The starting design was a 75-residue minibinder set against a replication protein from Chloroflexota, possibly a single domain of it.

Target sequence: MTQIIKTFTPGKEREQLSKAIVITIRNFMRQTEPDADTVDMVAFIILALREISDGIDQSVAAWEKRGYWVKADKYRLEWQWTGEFSSKLGLAFDALEWKTISTLLIEIMHRFGNLKVSDRHRMGKPWMGANLQYQKQRK

Starting binder: NEDEEEALEILIELLRRLGFTEEEVELFKKFIERHGRPSLIGVYRIIIIVRRSSGDTDPVDQRLVERLRELLRRQ

Modelled complex:
């Protein structure tokens, strides 16, 4: 097994996280009432956007250290919304502001509008346990 | 179809009554235009979540929700 496969993991992880976010929002919209799954779904989206943003920050930092400023700026501009939205959604979630939560989920779907995610995906329920994880990370 | 048009009108009125801004209402409308009937049902469910979290017991809102639910159950 070559190390080249390992070096493409961040981009593949970002793609899978993006698809998982879309799948989670689709499932959020299929719910008739808020319950434990609803809370987990929002928490997952916050964490997934943060993970995407952190991965982008690491890539940008690596390019800046090598002097690739134009590439770093392009990459940042394309993805900086993920960190911003994770933070906004986290604040709304912590305050239980469901109107704001709902608007942000719609905006995220617009941002991922060109991402193709099959209704017959095999990701299961990626949000399971996310609220417990989120609450631990807040501390 | 006519049921979906009436459902959309009721949904938009409910969004406004719940305090969504016109800019926010436009985001929901664009989402529904892009994704069709499944998104209409999805936004209906968002309305249910928002009503419950805010404690909305207004009988006008209740009647609108009941009508919207009936329209969305039809095929």
């Amino acid at each position: 097994m070559t190390q080249i496969i390992k070096t493409f993991t961040p981009g593949k992880e970002r793609e899978q996280l993006s698809k998982a976010i879309v799948i989670t929002i689709r499932n959020f919209m299929r719910q008739t009432e808020p319950d434990a799954d609803t809370v987990d779904m929002v928490a997952f989206i916050i964490l997934a956007l943060r993970e995407i943003s952190d991965g982008i920050d690491q890539s940008v930092a690596a390019w800046e250290k090598r002097g690739y400023w134009v590439k770093a700026d392009k990459y940042r501009l394309e993805w900086q919304w993920t960190g911003e939205f994770s933070s906004k959604l986290g604040l709304a979630f912590d305050a239980l502001e469901w109107k704001t939560i709902s608007t942000l989920l719609i905006e995220i779907m617009h941002r991922f509008g060109n991402l193709k995610v099959s209704d017959r995906h095999r990701m299961g329920k990626p949000w399971m346990g996310a609220n417990l994880q989120y609450q631990k990370q807040r501390k | 179809n006519e049921d979906e048009e009436e459902a959309l009108e009721i949904l938009i009125e409910l969004l406004r009554r719940l305090g969504f801004t016109e800019e926010e209402v436009e985001l929901f409308k664009k989402f529904i235009e892009r994704h069709g009937r499944p998104s209409l049902i999805g936004v209906y469910r968002i309305i249910i979540i928002v009503r419950r979290s805010s404690g909305d017991t207004d009988p006008v809102d209740q009647r609108l929700v009941e009508r919207l639910r009936e329209l969305l159950r039809r095929q």

The binder's second helix lay along the target helix running from Ser102 to His110, with binder Phe28 and Phe31 meeting at target Ile106. Its third helix covered the target's Phe28 to Pro34 stretch and Trp98, while binder Leu18 and Phe20 held target Lys99. All structures and binding changes here were computed, and none was confirmed by measurement.

Each mutant was compared with the template, the best design up to that point. Substituted residues are always the binder's, and the partners they touch are the target's.

## Mutant 1: G42L

Gly42, in the third helix, only grazed target Met29. G42L left a far weaker binder in the prediction, with no reliable docking. There may have been no room for a leucine so close to the target.

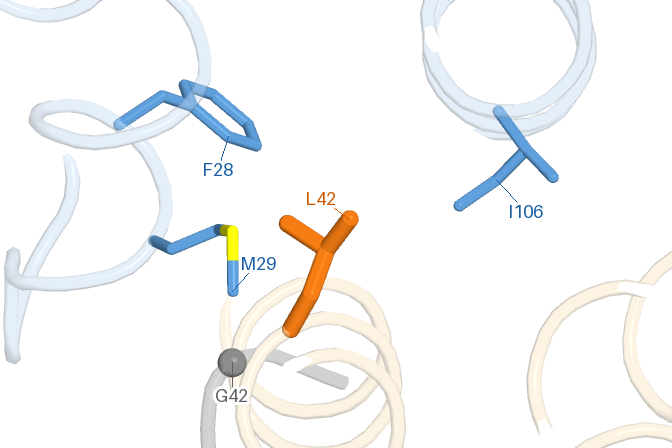
G42L near target Phe28, Met29 and Ile106, with the old side chain gray, the new one orange and target residues blue. These views use one predicted model apiece and draw its polar contacts as dashes; some don't hold up in repeat predictions, and the text doesn't count them.

## Mutant 2: F20Y, E24K, L27E

Loop residue Phe20 rested on target Lys99. In the second helix, Glu24 hydrogen-bonded to Thr103, and Leu27 lay against Glu107 with a backbone hydrogen bond to His110. The computed verdict was greatly reduced binding. The binder shifted, Tyr20 moved to Thr103, and neither Lys24 nor Glu27 found a steady partner. Glu27 may have been repelled by target Glu107.

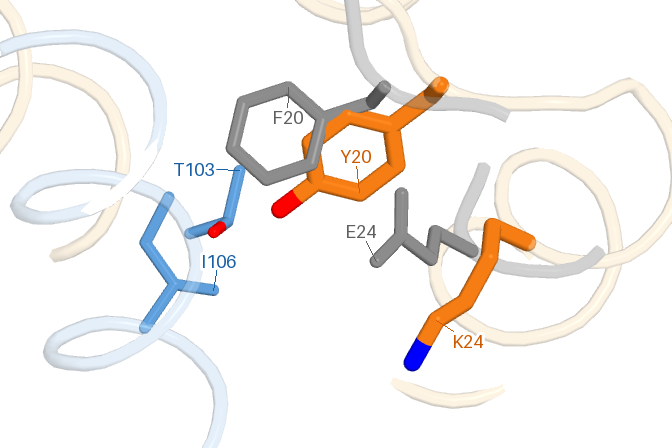
F20Y and E24K by target Thr103 and Ile106, with the old binder laid onto the new pose.

## Mutant 3: E24T, F28Q, V50Y

Glu24 bonded to target Thr103, Phe28 covered Ser102 and Ile106, and Val50 touched Trp98 and Lys99. This mutant was predicted to be much less able to bind, and could not be placed with confidence. Lost aromatic packing at 28 or crowding at 50 could have been responsible.

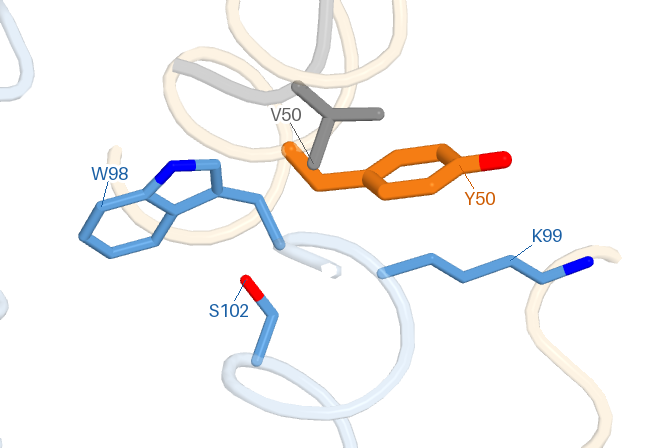
V50Y beside target Trp98, Lys99 and Ser102.

## Mutant 4: F20L, F28H, S53V

Phe20 sat on target Lys99, Phe28 on Ser102 and Ile106, and Ser53 on Trp98. Together the substitutions sharply reduced predicted affinity. Leu20 left Lys99, His28 kept only Ile106, and Val53 added Pro34. Hydrogen bonds to target Lys99, Thr103 and His110 vanished, suggesting that this side of the interface had loosened.

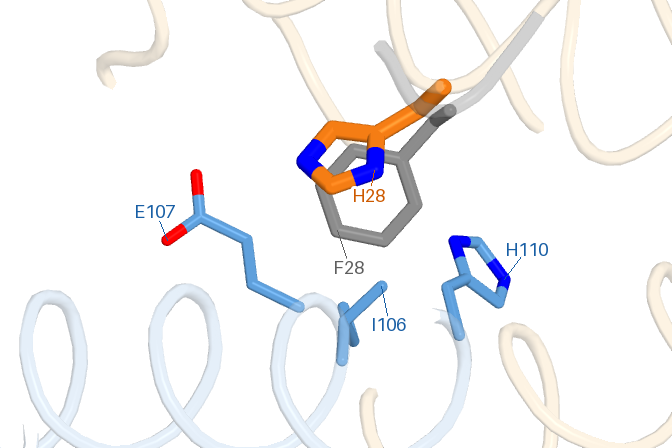
F28H near target Ile106, Glu107 and His110, with the old binder laid onto the new pose.

## Mutant 5: F20E, R34S, S53W

Phe20 and Ser53 touched target Lys99 and Trp98, and Arg34, in the second helix, bonded to the Gly113 backbone. The mutant was predicted to be far looser than the template. No dependable model of the complex emerged, so the cause remained open.

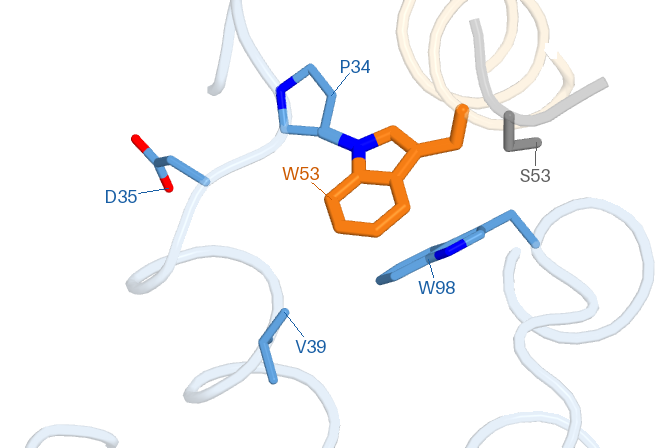
S53W among target Pro34, Asp35, Val39 and Trp98.

## Mutant 6: I49F

Ile49, in the third helix, nestled among target Phe28, Pro34 and Trp98. The computed binding call was a gain. Phe49 kept those partners and reached Gln31, Thr32, Glu33 and Thr38, while binder Ile48 and Arg52 engaged Thr32. The ring probably filled the hollow beside this target loop more completely. This mutant became the template.

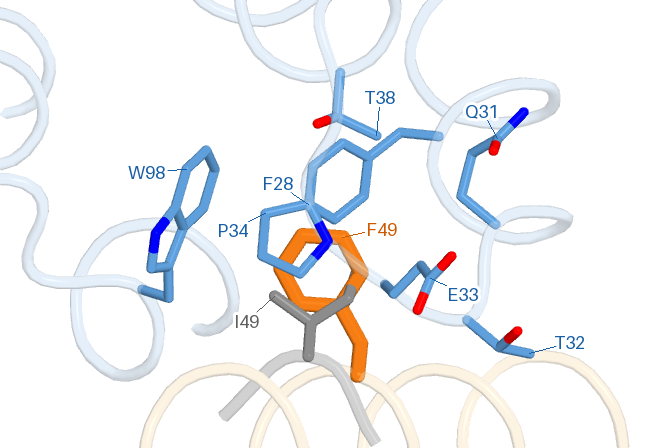
I49F among target Phe28, Gln31, Thr32, Glu33, Pro34, Thr38 and Trp98.

## Mutant 7: V43I, R45W, I48L

Along the third helix, Val43 skimmed target Met29, Arg45 lay on Arg30 and Thr32, and Ile48 touched Thr32. The changes left a weaker predicted binder. Trp45 added Met29, but the second helix lost its hydrogen bonds to target Thr103, His110 and Gly113. The bulky indole may have tilted the binder.

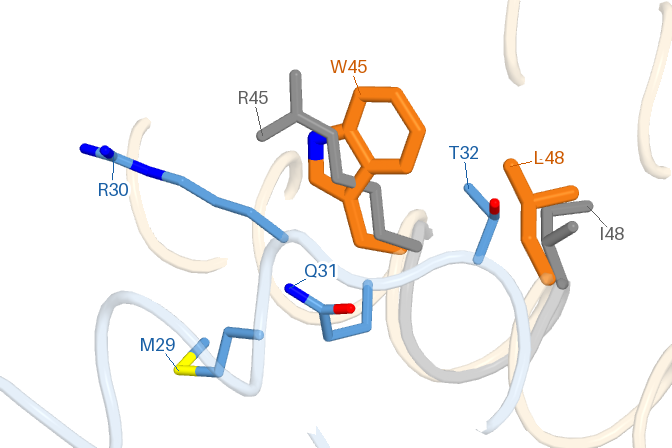
R45W and I48L along target Met29, Arg30, Gln31 and Thr32.

## Mutant 8: K30R, R45N, R52K

Lys30 hardly reached target His110, Arg45 lay on Arg30 and Thr32, and Arg52 hydrogen-bonded to Thr32. The predicted verdict was improved binding. Asn45 bonded to the Met29 backbone, Lys52 traded Thr32 for a salt bridge with Glu33, and the binder's new Arg30 stayed peripheral. Removing a positive charge beside target Arg30 may also have helped, though no substitution was tested alone. All three were carried into the new template.

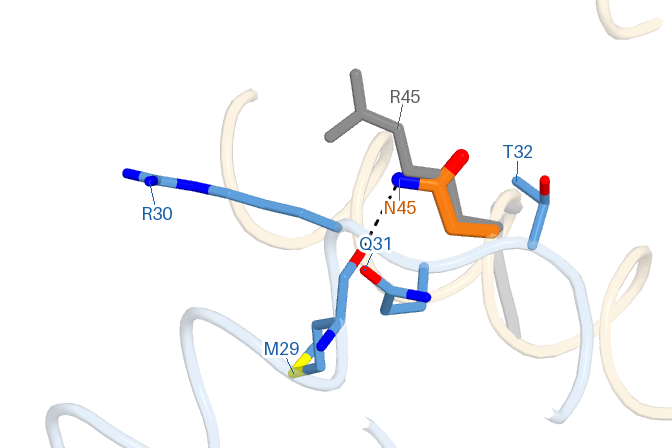
R45N beside target Met29, Arg30, Gln31 and Thr32.

## Mutant 9: L11A, I48L, F49I

Leu11, in the first helix, had no steady partner, Ile48 touched target Thr32, and Phe49 filled its hollow. The mutant was computed to be about as able to bind, and the template stayed. Leu48 kept Thr32, and Ile49 kept all the ring's partners except Thr38. The advantage of phenylalanine may therefore have depended on the surrounding residues.

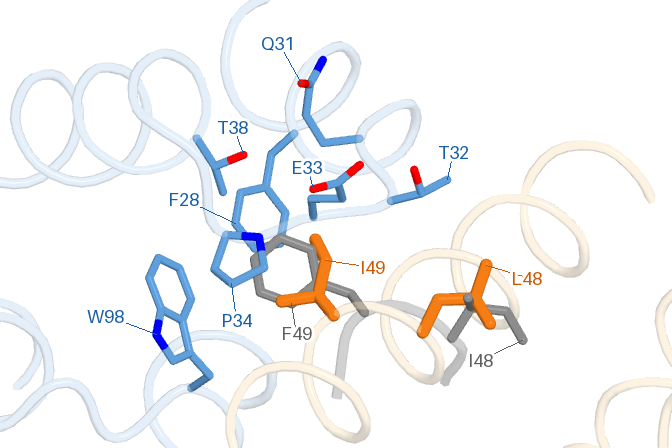
F49I and I48L with target Phe28, Gln31 to Pro34, Thr38 and Trp98.

## Mutant 10: S53W

Ser53, in the third helix, now touched target Pro34 and Trp98. The substitution reduced predicted affinity. Trp53 gained Leu96, but binder Phe49 lost target Phe28, as though the indole had levered its neighbor partly out of the hollow.

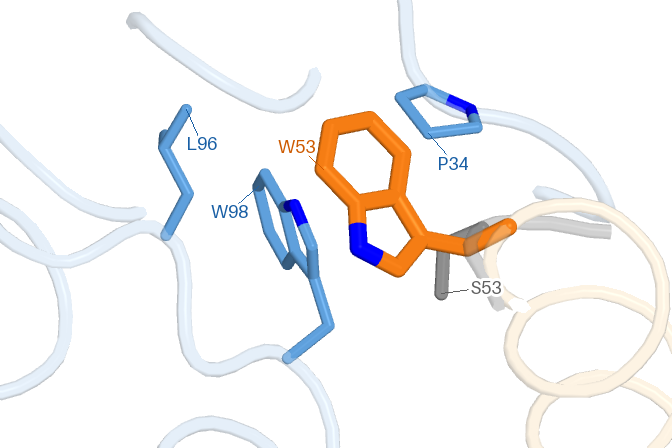
S53W against target Pro34, Leu96 and Trp98.

## Mutant 11: L27M, F28R, I48V

Leu27 contacted target Glu107 and His110, Phe28 lay on Ile106, and Ile48 on Thr32. The mutant was modelled as looser than the template. Arg28 bonded to Ser102 and Thr103 and Val48 kept Thr32, but Met27 gave up the His110 bond. The new polar contacts perhaps did not repay placing a charge against Ile106.

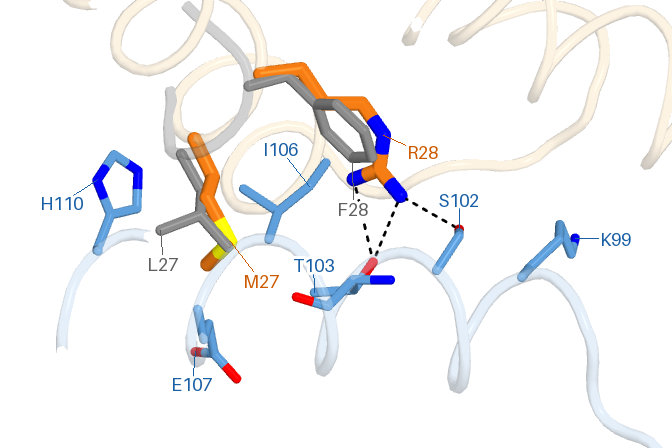
L27M and F28R facing target Lys99, Ser102, Thr103, Ile106, Glu107 and His110.

## Mutant 12: E24A, F31Y, F49Y

Glu24 bonded to target Thr103, Phe31 sat among Met29, Ile106 and Met109, and Phe49 occupied the hollow. The predicted call was a loss in binding. Ala24 dropped the hydrogen bond, Tyr31 kept its partners, and Tyr49 lost Gln31. Neither hydroxyl bonded to the target, which may have been costly in such nonpolar surroundings.

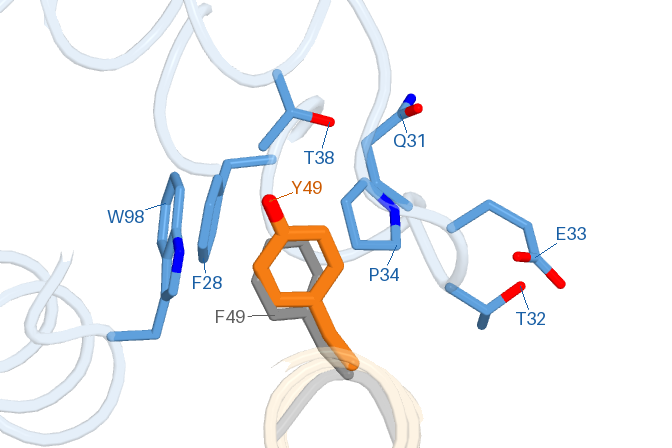
F49Y with target Phe28, Thr32, Glu33, Pro34, Thr38, Trp98 and nearby Gln31.

## Mutant 13: E24A, R34F, V50N

Glu24 bonded to target Thr103, Arg34 to Gly113 and Asn114, and Val50 rested on Lys99. These substitutions left a roughly equal predicted binder, and were not kept. Ala24 and Phe34 gave up those hydrogen bonds, while Asn50 made new ones to Ser102 and the Lys99 backbone. Gains and losses may have cancelled.

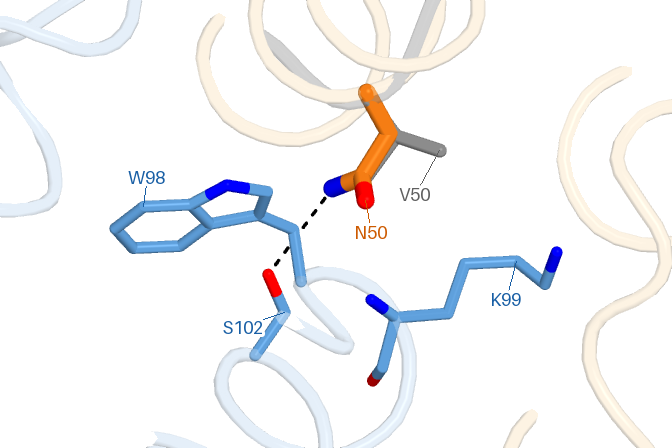
V50N beside target Trp98, Lys99 and Ser102.

## Mutant 14: F28Y

Phe28 lay on target Ile106. The computed verdict was essentially unchanged binding, so the template stood. Tyr28 kept Ile106 and hydrogen-bonded to Thr103, but binder Glu24 lost its own bond there, apparently an even exchange.

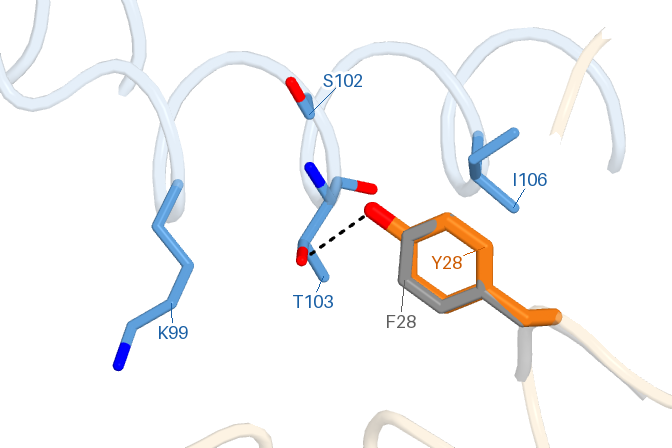
F28Y near target Lys99, Ser102, Thr103 and Ile106.

## Mutant 15: R34Q, V43R, S53V

Arg34 held target Gly113 and Asn114, Val43 brushed Met29, and Ser53 touched Pro34 and Trp98. The mutant was predicted to be far less able to bind. Gln34 switched to His110, Arg43 met Ile106, and Val53 kept its partners. Binder Ile46 lost target Met29 and Leu27 its His110 bond, possibly because Arg43 intruded on the hydrophobic center.

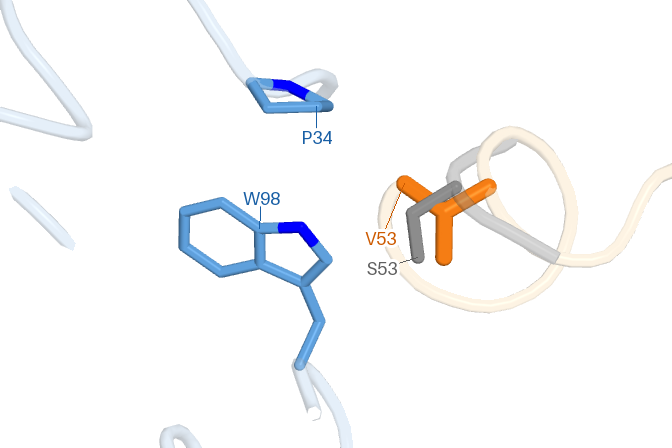
S53V against target Pro34 and Trp98.

## Mutant 16: E24L, F28L, I48K

Glu24 bonded to target Thr103, Phe28 lay on Ile106, and Ile48 on Thr32. The substitutions greatly lowered computed affinity. Both leucines kept their partners, though without the hydrogen bond, and Lys48 largely left Thr32. Binder Phe31 lost target Ile106 and Leu27 its His110 bond, suggesting that the second helix sat less well without the ring at 28.

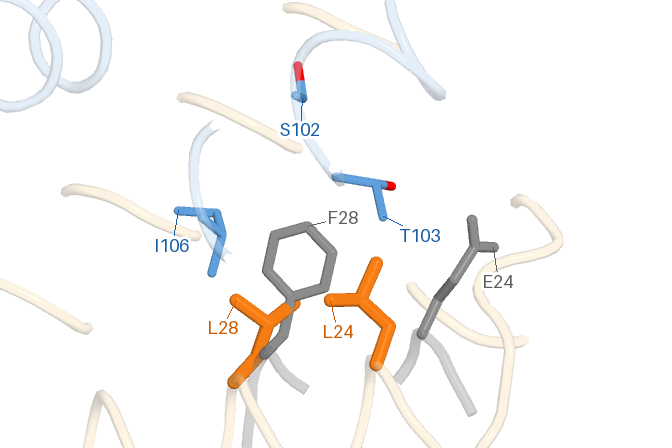
F28L and E24L over target Ser102, Thr103 and Ile106.

## Mutant 17: L27K, S39W, S53A

Leu27 contacted target Glu107 and His110, Ser39 in the third helix scarcely met Met29, and Ser53 touched Pro34 and Trp98. Binding was predicted to be looser than the template's. Lys27 formed a salt bridge with Glu107, Trp39 reached Met29 and Met109, and Ala53 kept its partners. The His110 bond and binder Arg34's hold on Gly113 and Asn114 were lost, perhaps outweighing those additions.

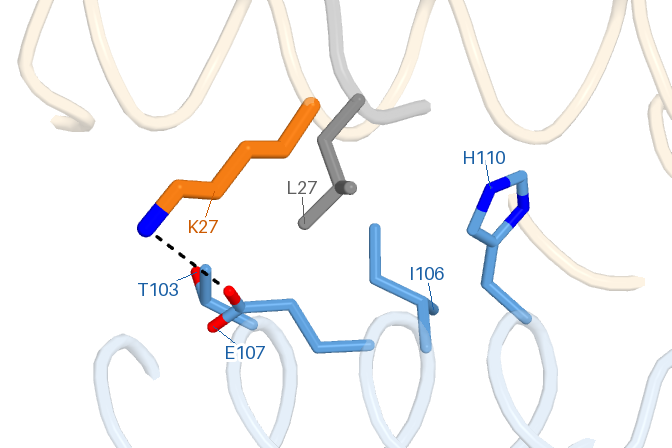
L27K near target Thr103, Ile106, Glu107 and His110.

## Mutant 18: F20L, F28W, F49W

Phe20 rested on target Lys99, Phe28 on Ile106, and Phe49 in the hollow. The computed call was a large loss in binding. Leu20 kept Lys99 and Trp28 took over the Thr103 bond, but Trp49 lost Gln31 and Thr32, and binder Asn45 also left Thr32. The indoles were probably too large to seat together.

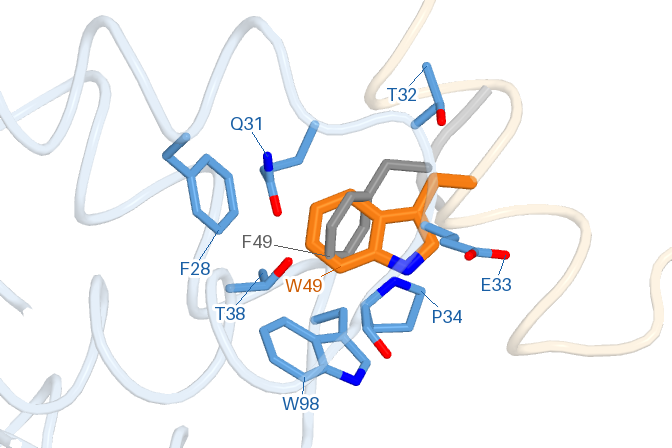
F49W amid target Phe28, Gln31 to Pro34, Thr38 and Trp98.

## Mutant 19: I46F

Ile46, in the third helix, sat on target Met29 and Ile106. I46F left a much weaker binder in the prediction. Phe46 added target Phe28 and Ser102, yet binder Glu24 lost its Thr103 bond and Lys52 its packing on Glu33. The ring likely acted as a wedge in an already full center.

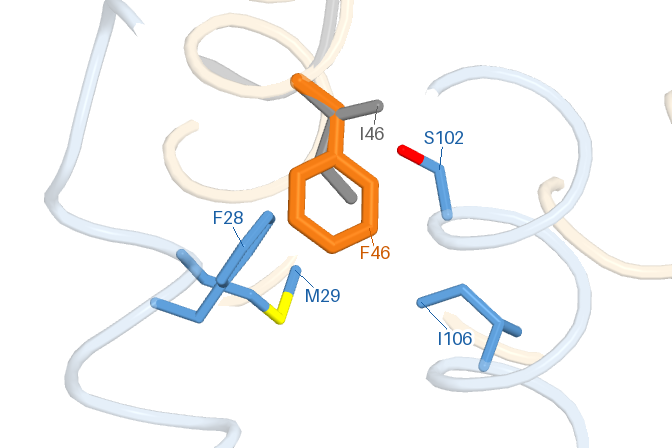
I46F among target Phe28, Met29, Ser102 and Ile106.

## The final design

The best design was mutant 8, carrying K30R, R45N, I49F and R52K. Its interface was modelled with confidence, and it was predicted to bind far better than the start.

Final binder: NEDEEEALEILIELLRRLGFTEEEVELFKRFIERHGRPSLIGVYNIIIFVRKSSGDTDPVDQRLVERLRELLRRQ

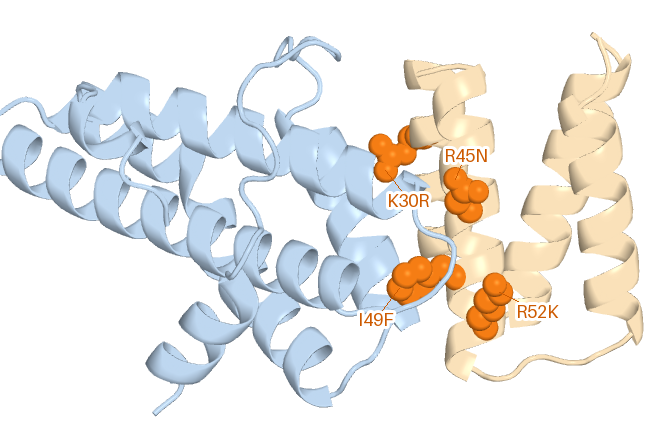
The whole final complex, target pale blue and binder pale orange, with side chains that differ from the start as orange spheres.

The predictions favored a snug hydrophobic center, with binder Phe28, Phe31 and Ile46 over the target's Met29, Ile106 and Met109 patch, and binder Phe49 in the hollow by target Pro34 and Trp98. Tyrosine served equally at 28, and isoleucine at 49 held level in one combination.

Around that center they favored binder Asn45 at the target Met29 backbone, an aliphatic residue at 48 by Thr32, and Lys52 opposite Glu33. Every mutant that replaced binder Phe20 or Leu27 fared worse, though always with other substitutions present. The hydrogen bonds of binder Glu24 and Arg34 seemed expendable when others took their place.

Above all, the predictions disfavored extra bulk at binder positions 42, 46 and 53, where glycine, isoleucine and serine did best. Large side chains that reached more of the target often did so at the expense of contacts elsewhere.